Designing an antibody Fv against an HTH arsR-type domain-containing protein

Target, an HTH arsR-type domain-containing protein: MKTPTMPMASELNLTTVCNALGDPVRMKIAHCLASSGEKNCSAFEVDHISKSTLSHHIKILREAGLIRPRIEGKQHFYSLRKEDLNSRFPGLVELILNTTEEYVH

Starting Fv, with heavy and light chains each numbered sequentially: VH: EVQLQQSGAELVRAGSSVKMSCKASGYTFTSYYMNWVKQRPGQGLEWIGYINPGSGRTKYNEKFKGKTTLTVDKSSSTAYMQLRSLTSEDSAVYFCARTRDKYSLFILAYWGQGTTLTVSS VL: DIQMTQTTSSLSASLGDRVTISCRASQDIDSDLNWYQQKPDGTVSLLIYYSYLLASGVPSRFSGSGSGTDYSLTISNLEQEDIATYFCQQTHGEAPTFGGGTKLEIK

Predicted structure:
């Protein structure tokens, strides 16, 4: 199984990251990963979303450099790239963690 | 205000089963994960599992699979934990705990008062 | 499972002291670390999440720090109400696990 590509830490672009977080579903995923550790795709219980739509959101987050994939057998796990994001954009992870439903929808 | 009211202390015989409850109020019950945690006397905390009350989906600590069943009753906003085949090792205080927010699984911001289970031989 | 070790099981300090409680993980947990307080009456409260963020309503004399495998909870200006047992919890792995607890007493 090929590991999907993601940007190097030095390649992280704030406008690309903000665009990736500019969706309620992707913010929910990012928040879940920020507030917990690594997650399997099935842990993202997002209302009314097909698996193909979820995969699309995951791809956007990965390509923006927000999440890191890990493949173990047939299972795909994701984690937020907290160290890289903290280094490049201080305060971003904390903002995600403190975002309430009031500000996203 | 968020409140989790757990059922009263239980004294049961080894080999039997017990079902304890956690009644939630002050929030939308189906929107937050409910976790269960075990504390034996003088010992730390052990995570048992969680249930998503909206979907009924559960996840269990491997140690408690086969021992534990987590369920909910949406109409009464009540979560339940059943323990079966009781032994003295099951004597403990059991907590229900709700997550801090809708997205987290394990940040446990609201705790019930605990239910003491004593298993007699 | 990721093991969490709180080497100090009991700690005595005086009112007004600065106290530091340590927690070590068996592997890097990327700051996926929470702190809980259990009062003598058994009441459990969340203090800190993501290693350093204060939970709602928690006094600013509580702070958390650390990274990788080593984390700590600091209580500045110790007060009588801080008599409790403090547990760390990792949320990095498939199953969250807790440290064994550190009981804090006032001299």
């Amino acid at each position: 199984m090929k590991t999907p590509t993601m940007p190097m830490a030095s390649e992280l672009n704030l406008t690309t990251v903000c665009n990736a977080l500019g969706d309620p579903v992707r913010m929910k995923i990012a928040h879940c990963l920020a507030s917990s550790g690594e997650k399997n795709c099935s842990a993202f219980e997002v209302d009314h979303i097909s698996k193909s739509t979820l995969s699309h959101h995951i791809k956007i987050l990965r390509e923006a450099g927000l999440i890191r994939p890990r493949i173990e057998g047939k299972q795909h796990f994701y984690s937020l790239r907290k160290e890289d994001l903290n280094s490049r954009f201080p305060g971003l992870v904390e903002l995600i963690l403190n975002t309430t439903e009031e500000y996203v929808h | 205000e968020v409140q989790l009211q757990q059922s009263g202390a239980e004294l049961v015989r080894a080999g039997s089963s017990v079902k304890m409850s956690c009644k939630a109020s002050g929030y939308t019950f189906t929107s937050y994960y409910m976790n269960w945690v075990k504390q034996r006397p003088g010992q730390g905390l052990e995570w048992i599992g969680y249930i998503n009350p909206g979907s009924g989906r559960t996840k269990y600590n491997e140690k408690f699979k086969g021992k534990t069943t987590l369920t909910v009753d949406k109409s009464s906003s009540t979560a339940y934990m059943q323990l079966r085949s009781l032994t003295s090792e099951d004597s403990a205080v059991y907590f229900c705990a709700r997550t801090r927010d809708k997205y987290s699984l394990f940040i446990l911001a609201y705790w019930g008062q605990g239910t003491t289970l004593t298993v007699s031989s | 499972d990721i093991q969490m070790t709180q080497t100090t099981s009991s700690l005595s300090a005086s009112l007004g002291d600065r106290v530091t409680i340590s927690c070590r993980a068996s592997q890097d947990i990327d700051s996926d670390l929470n702190w809980y307080q259990q009062k003598p009456d058994g009441t459990v409260s969340l203090l800190i999440y993501y290693s350093y963020l204060l939970a709602s309503g928690v006094p600013s004399r509580f702070s958390g720090s650390g990274s990788g495998t080593d984390y700590s909870l600091t209580i500045s200006n110790l007060e009588q109400e801080d008599i409790a047992t403090y547990f760390c919890q990792q949320t990095h792995g498939e199953a969250p696990t807790f440290g064994g607890g550190t009981k804090l007493e006032i001299k």

All structures and effects on binding described here are computed predictions, not measurements.

1. Problem: Is mutating light leucine 53 to phenylalanine expected to increase affinity for the target? Solution: No, a decrease is expected. In CDR-L2, Leu53 rests against target Glu94 and Leu97. The variant cannot be placed reliably, so its contacts are unknown, but a rigid aromatic ring may fit this patch less well than leucine does. The starting design remains the baseline.

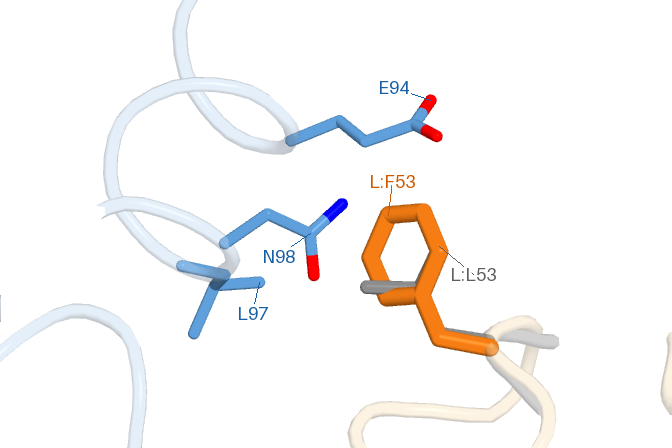
Light leucine 53 to phenylalanine, overlaid on the baseline pose, with the old side chain gray, the new one orange, and target Glu94, Leu97 and Asn98 blue. Only one of the repeated predictions is pictured each time, with dashes for its possible hydrogen bonds; the description keeps to bonds found in a majority of the models.

2. Problem: Might the variant with heavy isoleucine 107 to valine be expected to bind more poorly? Solution: Yes, poorer binding is expected. Ile107 in CDR-H3 lies against target Ser35. Valine keeps the branched shape but is a carbon shorter and may not reach as well, although the variant's position is too uncertain to confirm this.

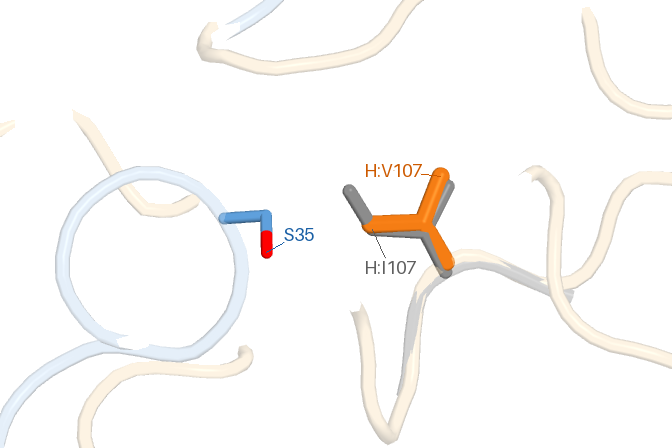
Heavy isoleucine 107 to valine, beside target Ser35.

3. Problem: Does heavy serine 104 to histidine help, hurt, or make no difference? Solution: It is predicted to hurt. Ser104 in CDR-H3 only grazes target Ser35 and Ser36, and no dependable arrangement emerges with histidine. A faint contact need not mean spare room, and the loop may require a small residue here.

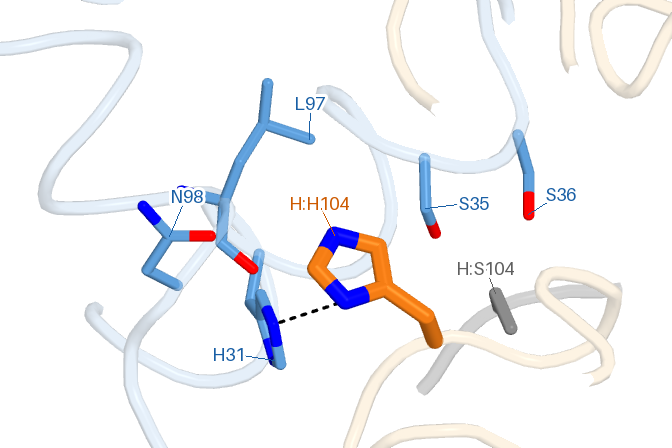
Heavy serine 104 to histidine, with target His31, Ser35, Ser36, Leu97 and Asn98.

4. Problem: How would binding shift with light tyrosine 52 to alanine? Solution: It is predicted to weaken. Tyr52 in CDR-L2 makes only glancing contact with target Glu94, and the alanine variant has no clear placement. The contacts do not explain why removing the ring matters.

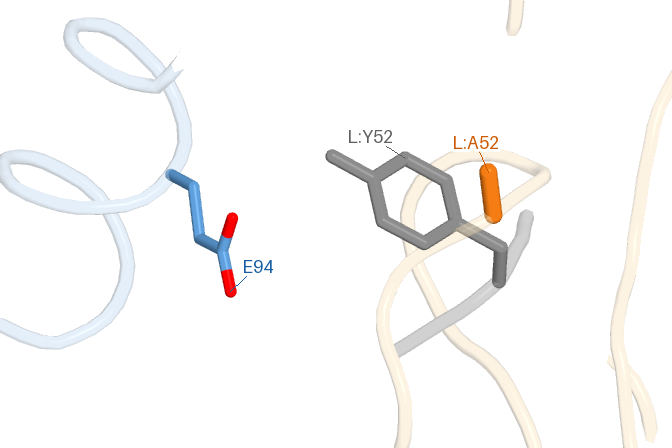
Light tyrosine 52 to alanine, near target Glu94.

5. Problem: Does the variant with heavy serine 104 to leucine outperform the baseline at binding? Solution: No, it is predicted to underperform. A hydrophobic branch replaces the small hydroxyl side chain beside target Ser35 and Ser36, and its contacts are unresolved. Since histidine and leucine differ chemically yet both lose ground, added bulk or the loss of the hydroxyl is a plausible shared cause.

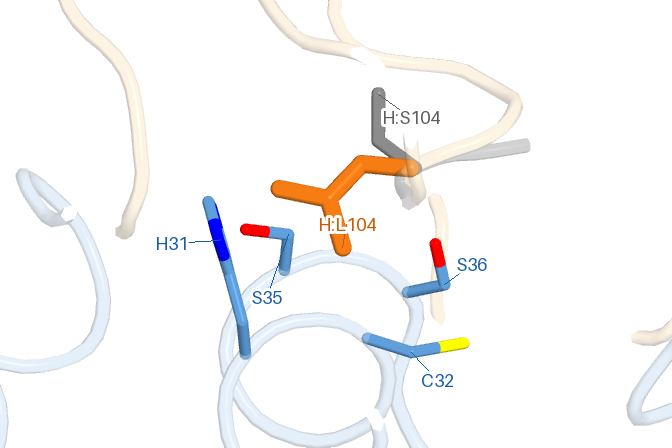
Heavy serine 104 to leucine, with target His31, Cys32, Ser35 and Ser36.

6. Problem: Is heavy tyrosine 103 to threonine expected to raise affinity? Solution: No, affinity is expected to fall. Tyr103 in CDR-H3 leans on Lys28 and His31 in a target helix. A broad ring suits both a lysine's carbon chain and a histidine's flat face. The variant yields no trustworthy structure, but threonine is probably too short to cover that surface.

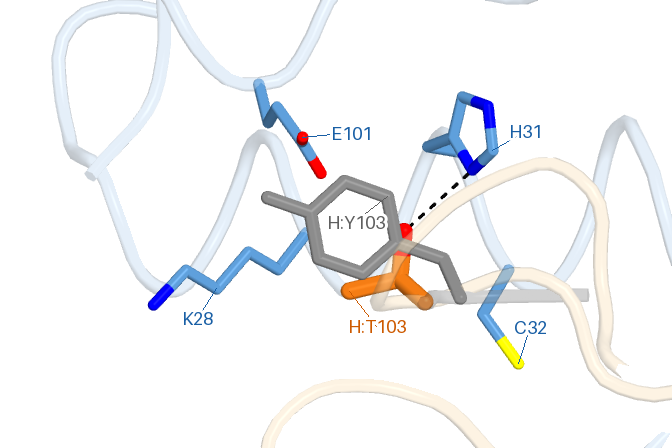
Heavy tyrosine 103 to threonine, with target Lys28, His31, Cys32 and Glu101.

7. Problem: Might heavy arginine 100 to glutamine be expected to make binding poorer? Solution: Yes, poorer binding is predicted. Arg100 in CDR-H3 donates a hydrogen bond to the backbone of target Leu97. Glutamine can also donate hydrogen bonds, but it is shorter and uncharged. With the variant's placement uncertain, a need for arginine's reach or charge remains an inference.

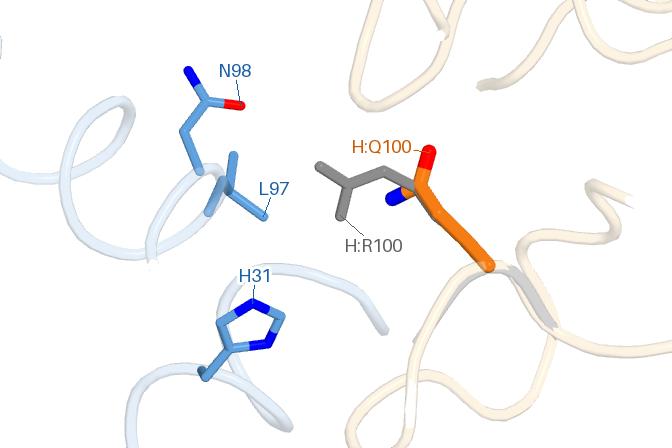
Heavy arginine 100 to glutamine, overlaid on the baseline pose, with target His31, Leu97 and Asn98.

8. Problem: Is heavy tyrosine 103 to glutamate helpful, harmful, or neutral? Solution: Harmful, by prediction. A carboxylate could in principle pair with target Lys28, but no settled complex supports that pairing, and the ring that covers target Lys28 and His31 is gone. Together with the threonine result, this suggests that the site favors aromatic packing.

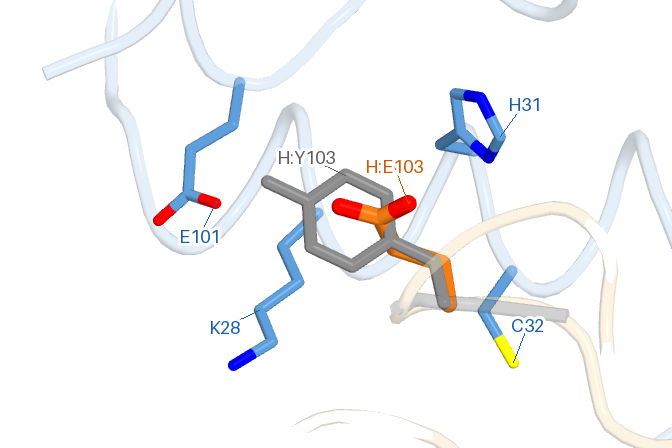
Heavy tyrosine 103 to glutamate, overlaid on the baseline pose, with target Lys28, His31, Cys32 and Glu101.

9. Problem: How would binding respond to light histidine 92 to leucine? Solution: It is expected to weaken. His92 in CDR-L3 just brushes target Gly37 and Glu38, and where leucine would sit is unclear. A hydrophobic side chain may suit this polar loop poorly, but such faint contacts do not settle the reason.

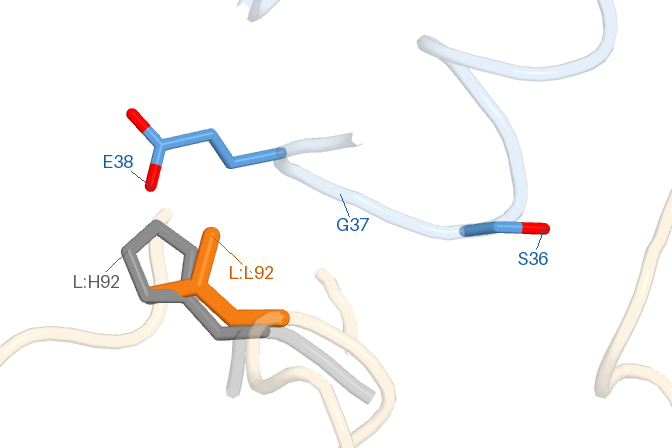
Light histidine 92 to leucine, beside target Ser36, Gly37 and Glu38.

10. Problem: Does the variant with light leucine 53 to threonine bind better than the baseline? Solution: No, it is predicted to bind worse. Threonine is smaller and more polar than the leucine that meets target Glu94 and Leu97, and its own contacts cannot be assigned. With phenylalanine also unfavorable, the position seems to prefer a medium-sized aliphatic side chain.

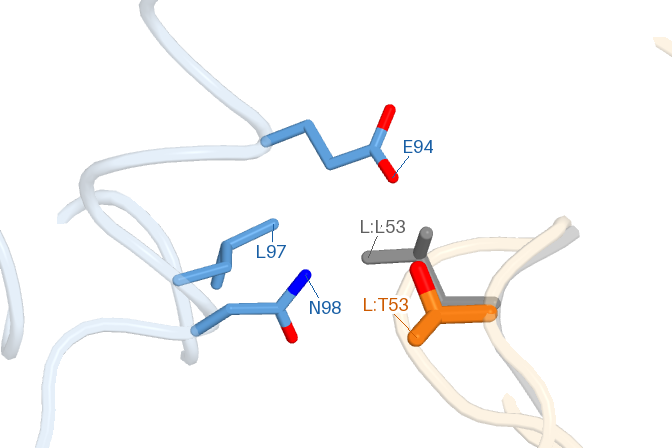
Light leucine 53 to threonine, overlaid on the baseline pose, with target Glu94, Leu97 and Asn98.

11. Problem: Is light glycine 93 to arginine expected to increase affinity? Solution: Yes, an increase is expected. Gly93 in CDR-L3 has no lasting contact, whereas arginine lies against target Glu38 and Arg70 and forms a salt bridge with Glu38. Neighboring light Glu94 gains a salt bridge to target Lys39, while light Asp30 loses its packing against target Lys82. The new charge pairs probably outweigh both that loss and the nearby positive charge of target Arg70. This variant becomes the baseline.

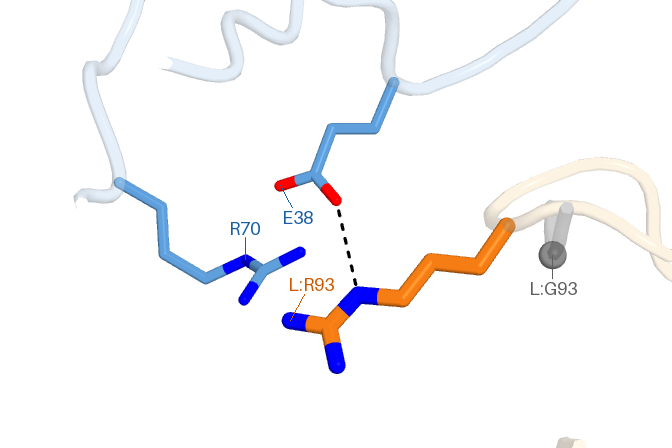
Light glycine 93 to arginine, with target Glu38 and Arg70.

12. Problem: Might the variant with heavy arginine 57 to lysine be expected to bind more poorly? Solution: No, predicted binding is similar. Arg57 in CDR-H2 packs and forms a salt bridge with target Glu45, and hydrogen bonds to the backbone of target Ser42. Lysine keeps only the packing, while light Asp30 regains contact with target Lys82. Either the lost polar contacts contribute little or the regained contact offsets them. The baseline keeps arginine.

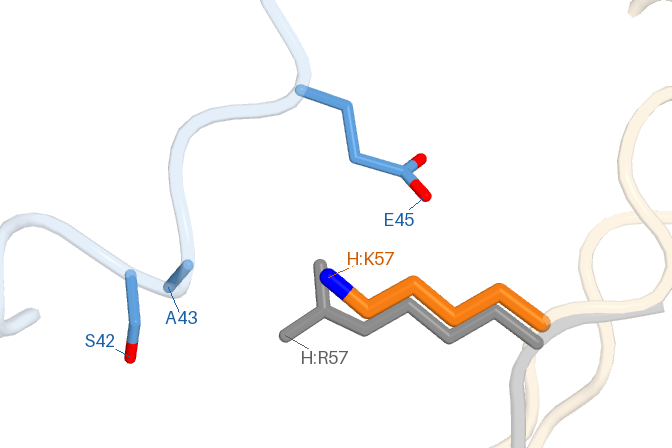
Heavy arginine 57 to lysine, with target Ser42, Ala43 and Glu45.

13. Problem: Does heavy serine 55 to aspartate help, hurt, or make no difference? Solution: It is predicted to be about neutral. Ser55 in CDR-H2 scarcely reaches target Glu45, and aspartate makes no persistent contact. The new negative charge probably stays far enough from the glutamate to matter little. The mutation is not carried forward.

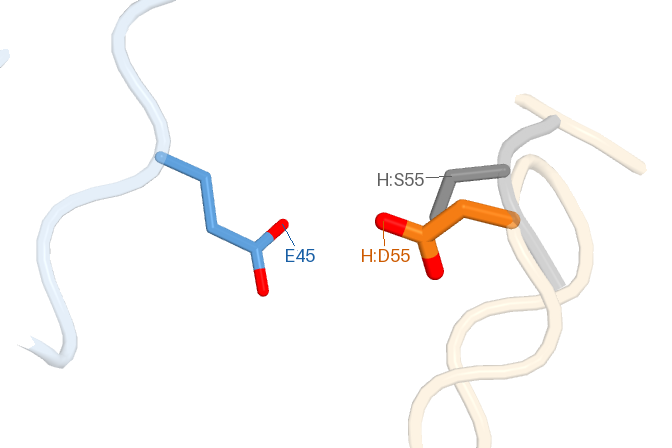
Heavy serine 55 to aspartate, near target Glu45.

14. Problem: How would binding shift with heavy arginine 100 to proline? Solution: It is predicted to weaken greatly. In the current baseline, Arg100 hydrogen bonds to target Asn98 as well as to the backbone of target Leu97. Proline's side chain cannot donate such bonds, and its ring may distort CDR-H3, though no reliable structure shows this. As with glutamine, losing arginine's long, charged side chain appears costly.

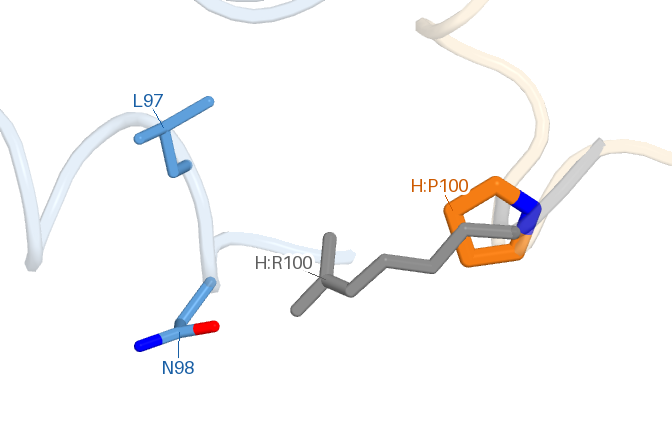
Heavy arginine 100 to proline, overlaid on the baseline pose, with target Leu97 and Asn98.

15. Problem: Does the variant with light arginine 93 to proline outperform the baseline? Solution: No, its predicted binding is far worse. The mutation removes the side chain that pairs with target Glu38 and rests on target Arg70, and the resulting complex is poorly defined. Proline also restricts the backbone, so it may disturb CDR-L3 beyond the lost salt bridge. Arg93 stays.

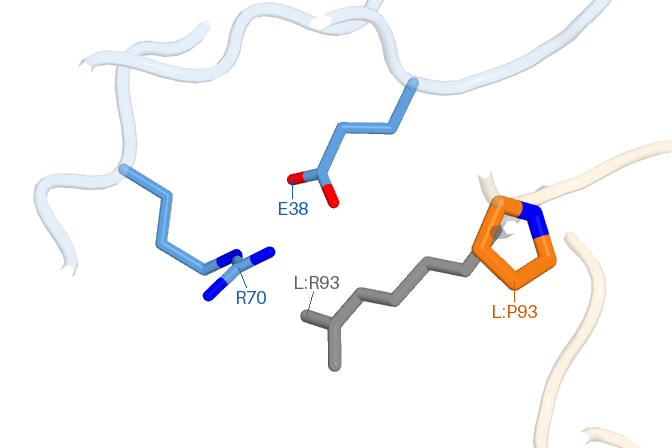
Light arginine 93 to proline, with target Glu38 and Arg70.

16. Problem: Is light aspartate 30 to asparagine expected to raise affinity? Solution: Yes, a large increase is expected. Asp30 in CDR-L1 holds a negative charge close to target Glu83. Asparagine, similar in shape but neutral, hydrogen bonds to the backbone of target Leu80 and settles against target Lys82. Relieving repulsion while adding a donor probably explains the gain, even though light Tyr50 loses its hydrogen bond to target Asn86. The mutation joins the baseline.

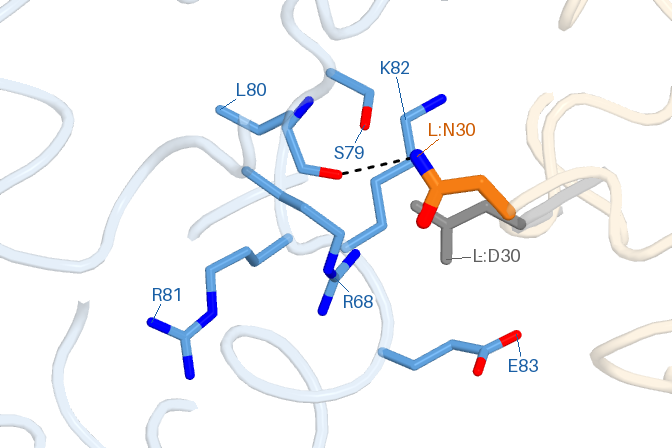
Light aspartate 30 to asparagine, with target Arg68, Ser79, Leu80, Arg81, Lys82 and Glu83.

17. Problem: Might the variant with light tyrosine 50 to isoleucine be expected to bind more poorly? Solution: No, it is predicted to bind better. Tyr50 in CDR-L2 contacts target Lys82, Val93 and Leu97, and isoleucine retains the contacts with Lys82 and Leu97. Elsewhere, light Tyr52 now meets target Asn86, and light framework residue Ser67 meets target Glu83. The smaller hydrophobic side chain may let the light chain sit closer. This mutation is kept.

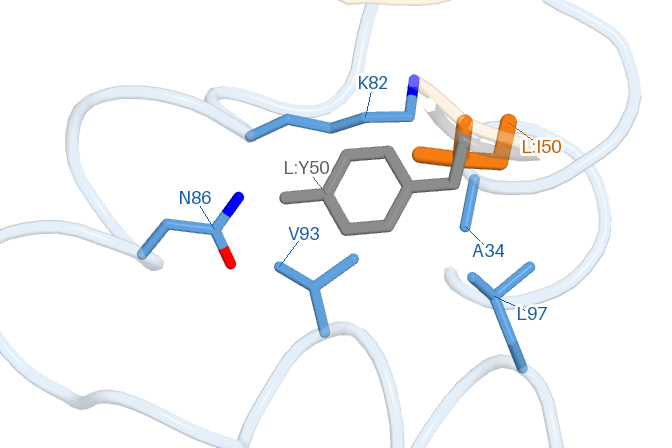
Light tyrosine 50 to isoleucine, with target Ala34, Lys82, Asn86, Val93 and Leu97.

The best design combines three light chain mutations: glycine 93 to arginine, aspartate 30 to asparagine, and tyrosine 50 to isoleucine. It is predicted to bind far better than the starting design, and its interface is modelled with confidence.

Final Fv: VH: EVQLQQSGAELVRAGSSVKMSCKASGYTFTSYYMNWVKQRPGQGLEWIGYINPGSGRTKYNEKFKGKTTLTVDKSSSTAYMQLRSLTSEDSAVYFCARTRDKYSLFILAYWGQGTTLTVSS VL: DIQMTQTTSSLSASLGDRVTISCRASQDINSDLNWYQQKPDGTVSLLIYISYLLASGVPSRFSGSGSGTDYSLTISNLEQEDIATYFCQQTHREAPTFGGGTKLEIK

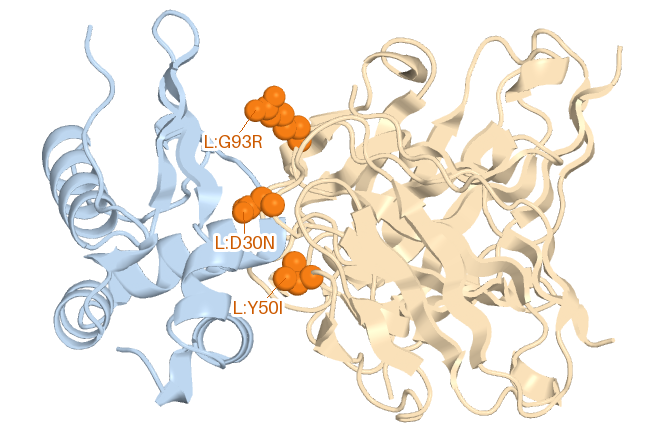
The whole final complex, with the target pale blue, the binder pale orange, and side chains that differ from the start as orange spheres.

On the light chain, the predictions favor side chains matched to the target's local charges. Arg93 and Glu94 complement target Glu38 and Lys39, and Asp32 pairs with target Lys82. Position 30, near target Glu83, does much better with a neutral amide that can bond to the backbone of target Leu80 than with an acid. Medium-sized aliphatic residues suit CDR-L2, with Ile50 against target Lys82 and Leu97, and Leu53 against target Glu94. Light Tyr52 and His92 are also worth keeping; in the final model, Tyr52 hydrogen bonds to target Asn86, and His92 bonds backbone to backbone with target Glu38.

On the heavy chain, the predictions favor preserving CDR-H3: arginine at 100 to reach target Leu97 and Asn98, an aromatic ring at 103 over target Lys28 and His31, a small serine at 104, and isoleucine at 107 against target Ser35. Heavy Tyr33, Lys102 and Leu105 contact target Glu45, Glu101 and Ser36 respectively, though no trial tests them. Heavy positions 55 and 57 tolerate the mutations tried but gain nothing. The predictions argue against proline at heavy 100 or light 93, bulk at heavy 104, smaller side chains at heavy 103 or 107, and either phenylalanine or threonine at light 53.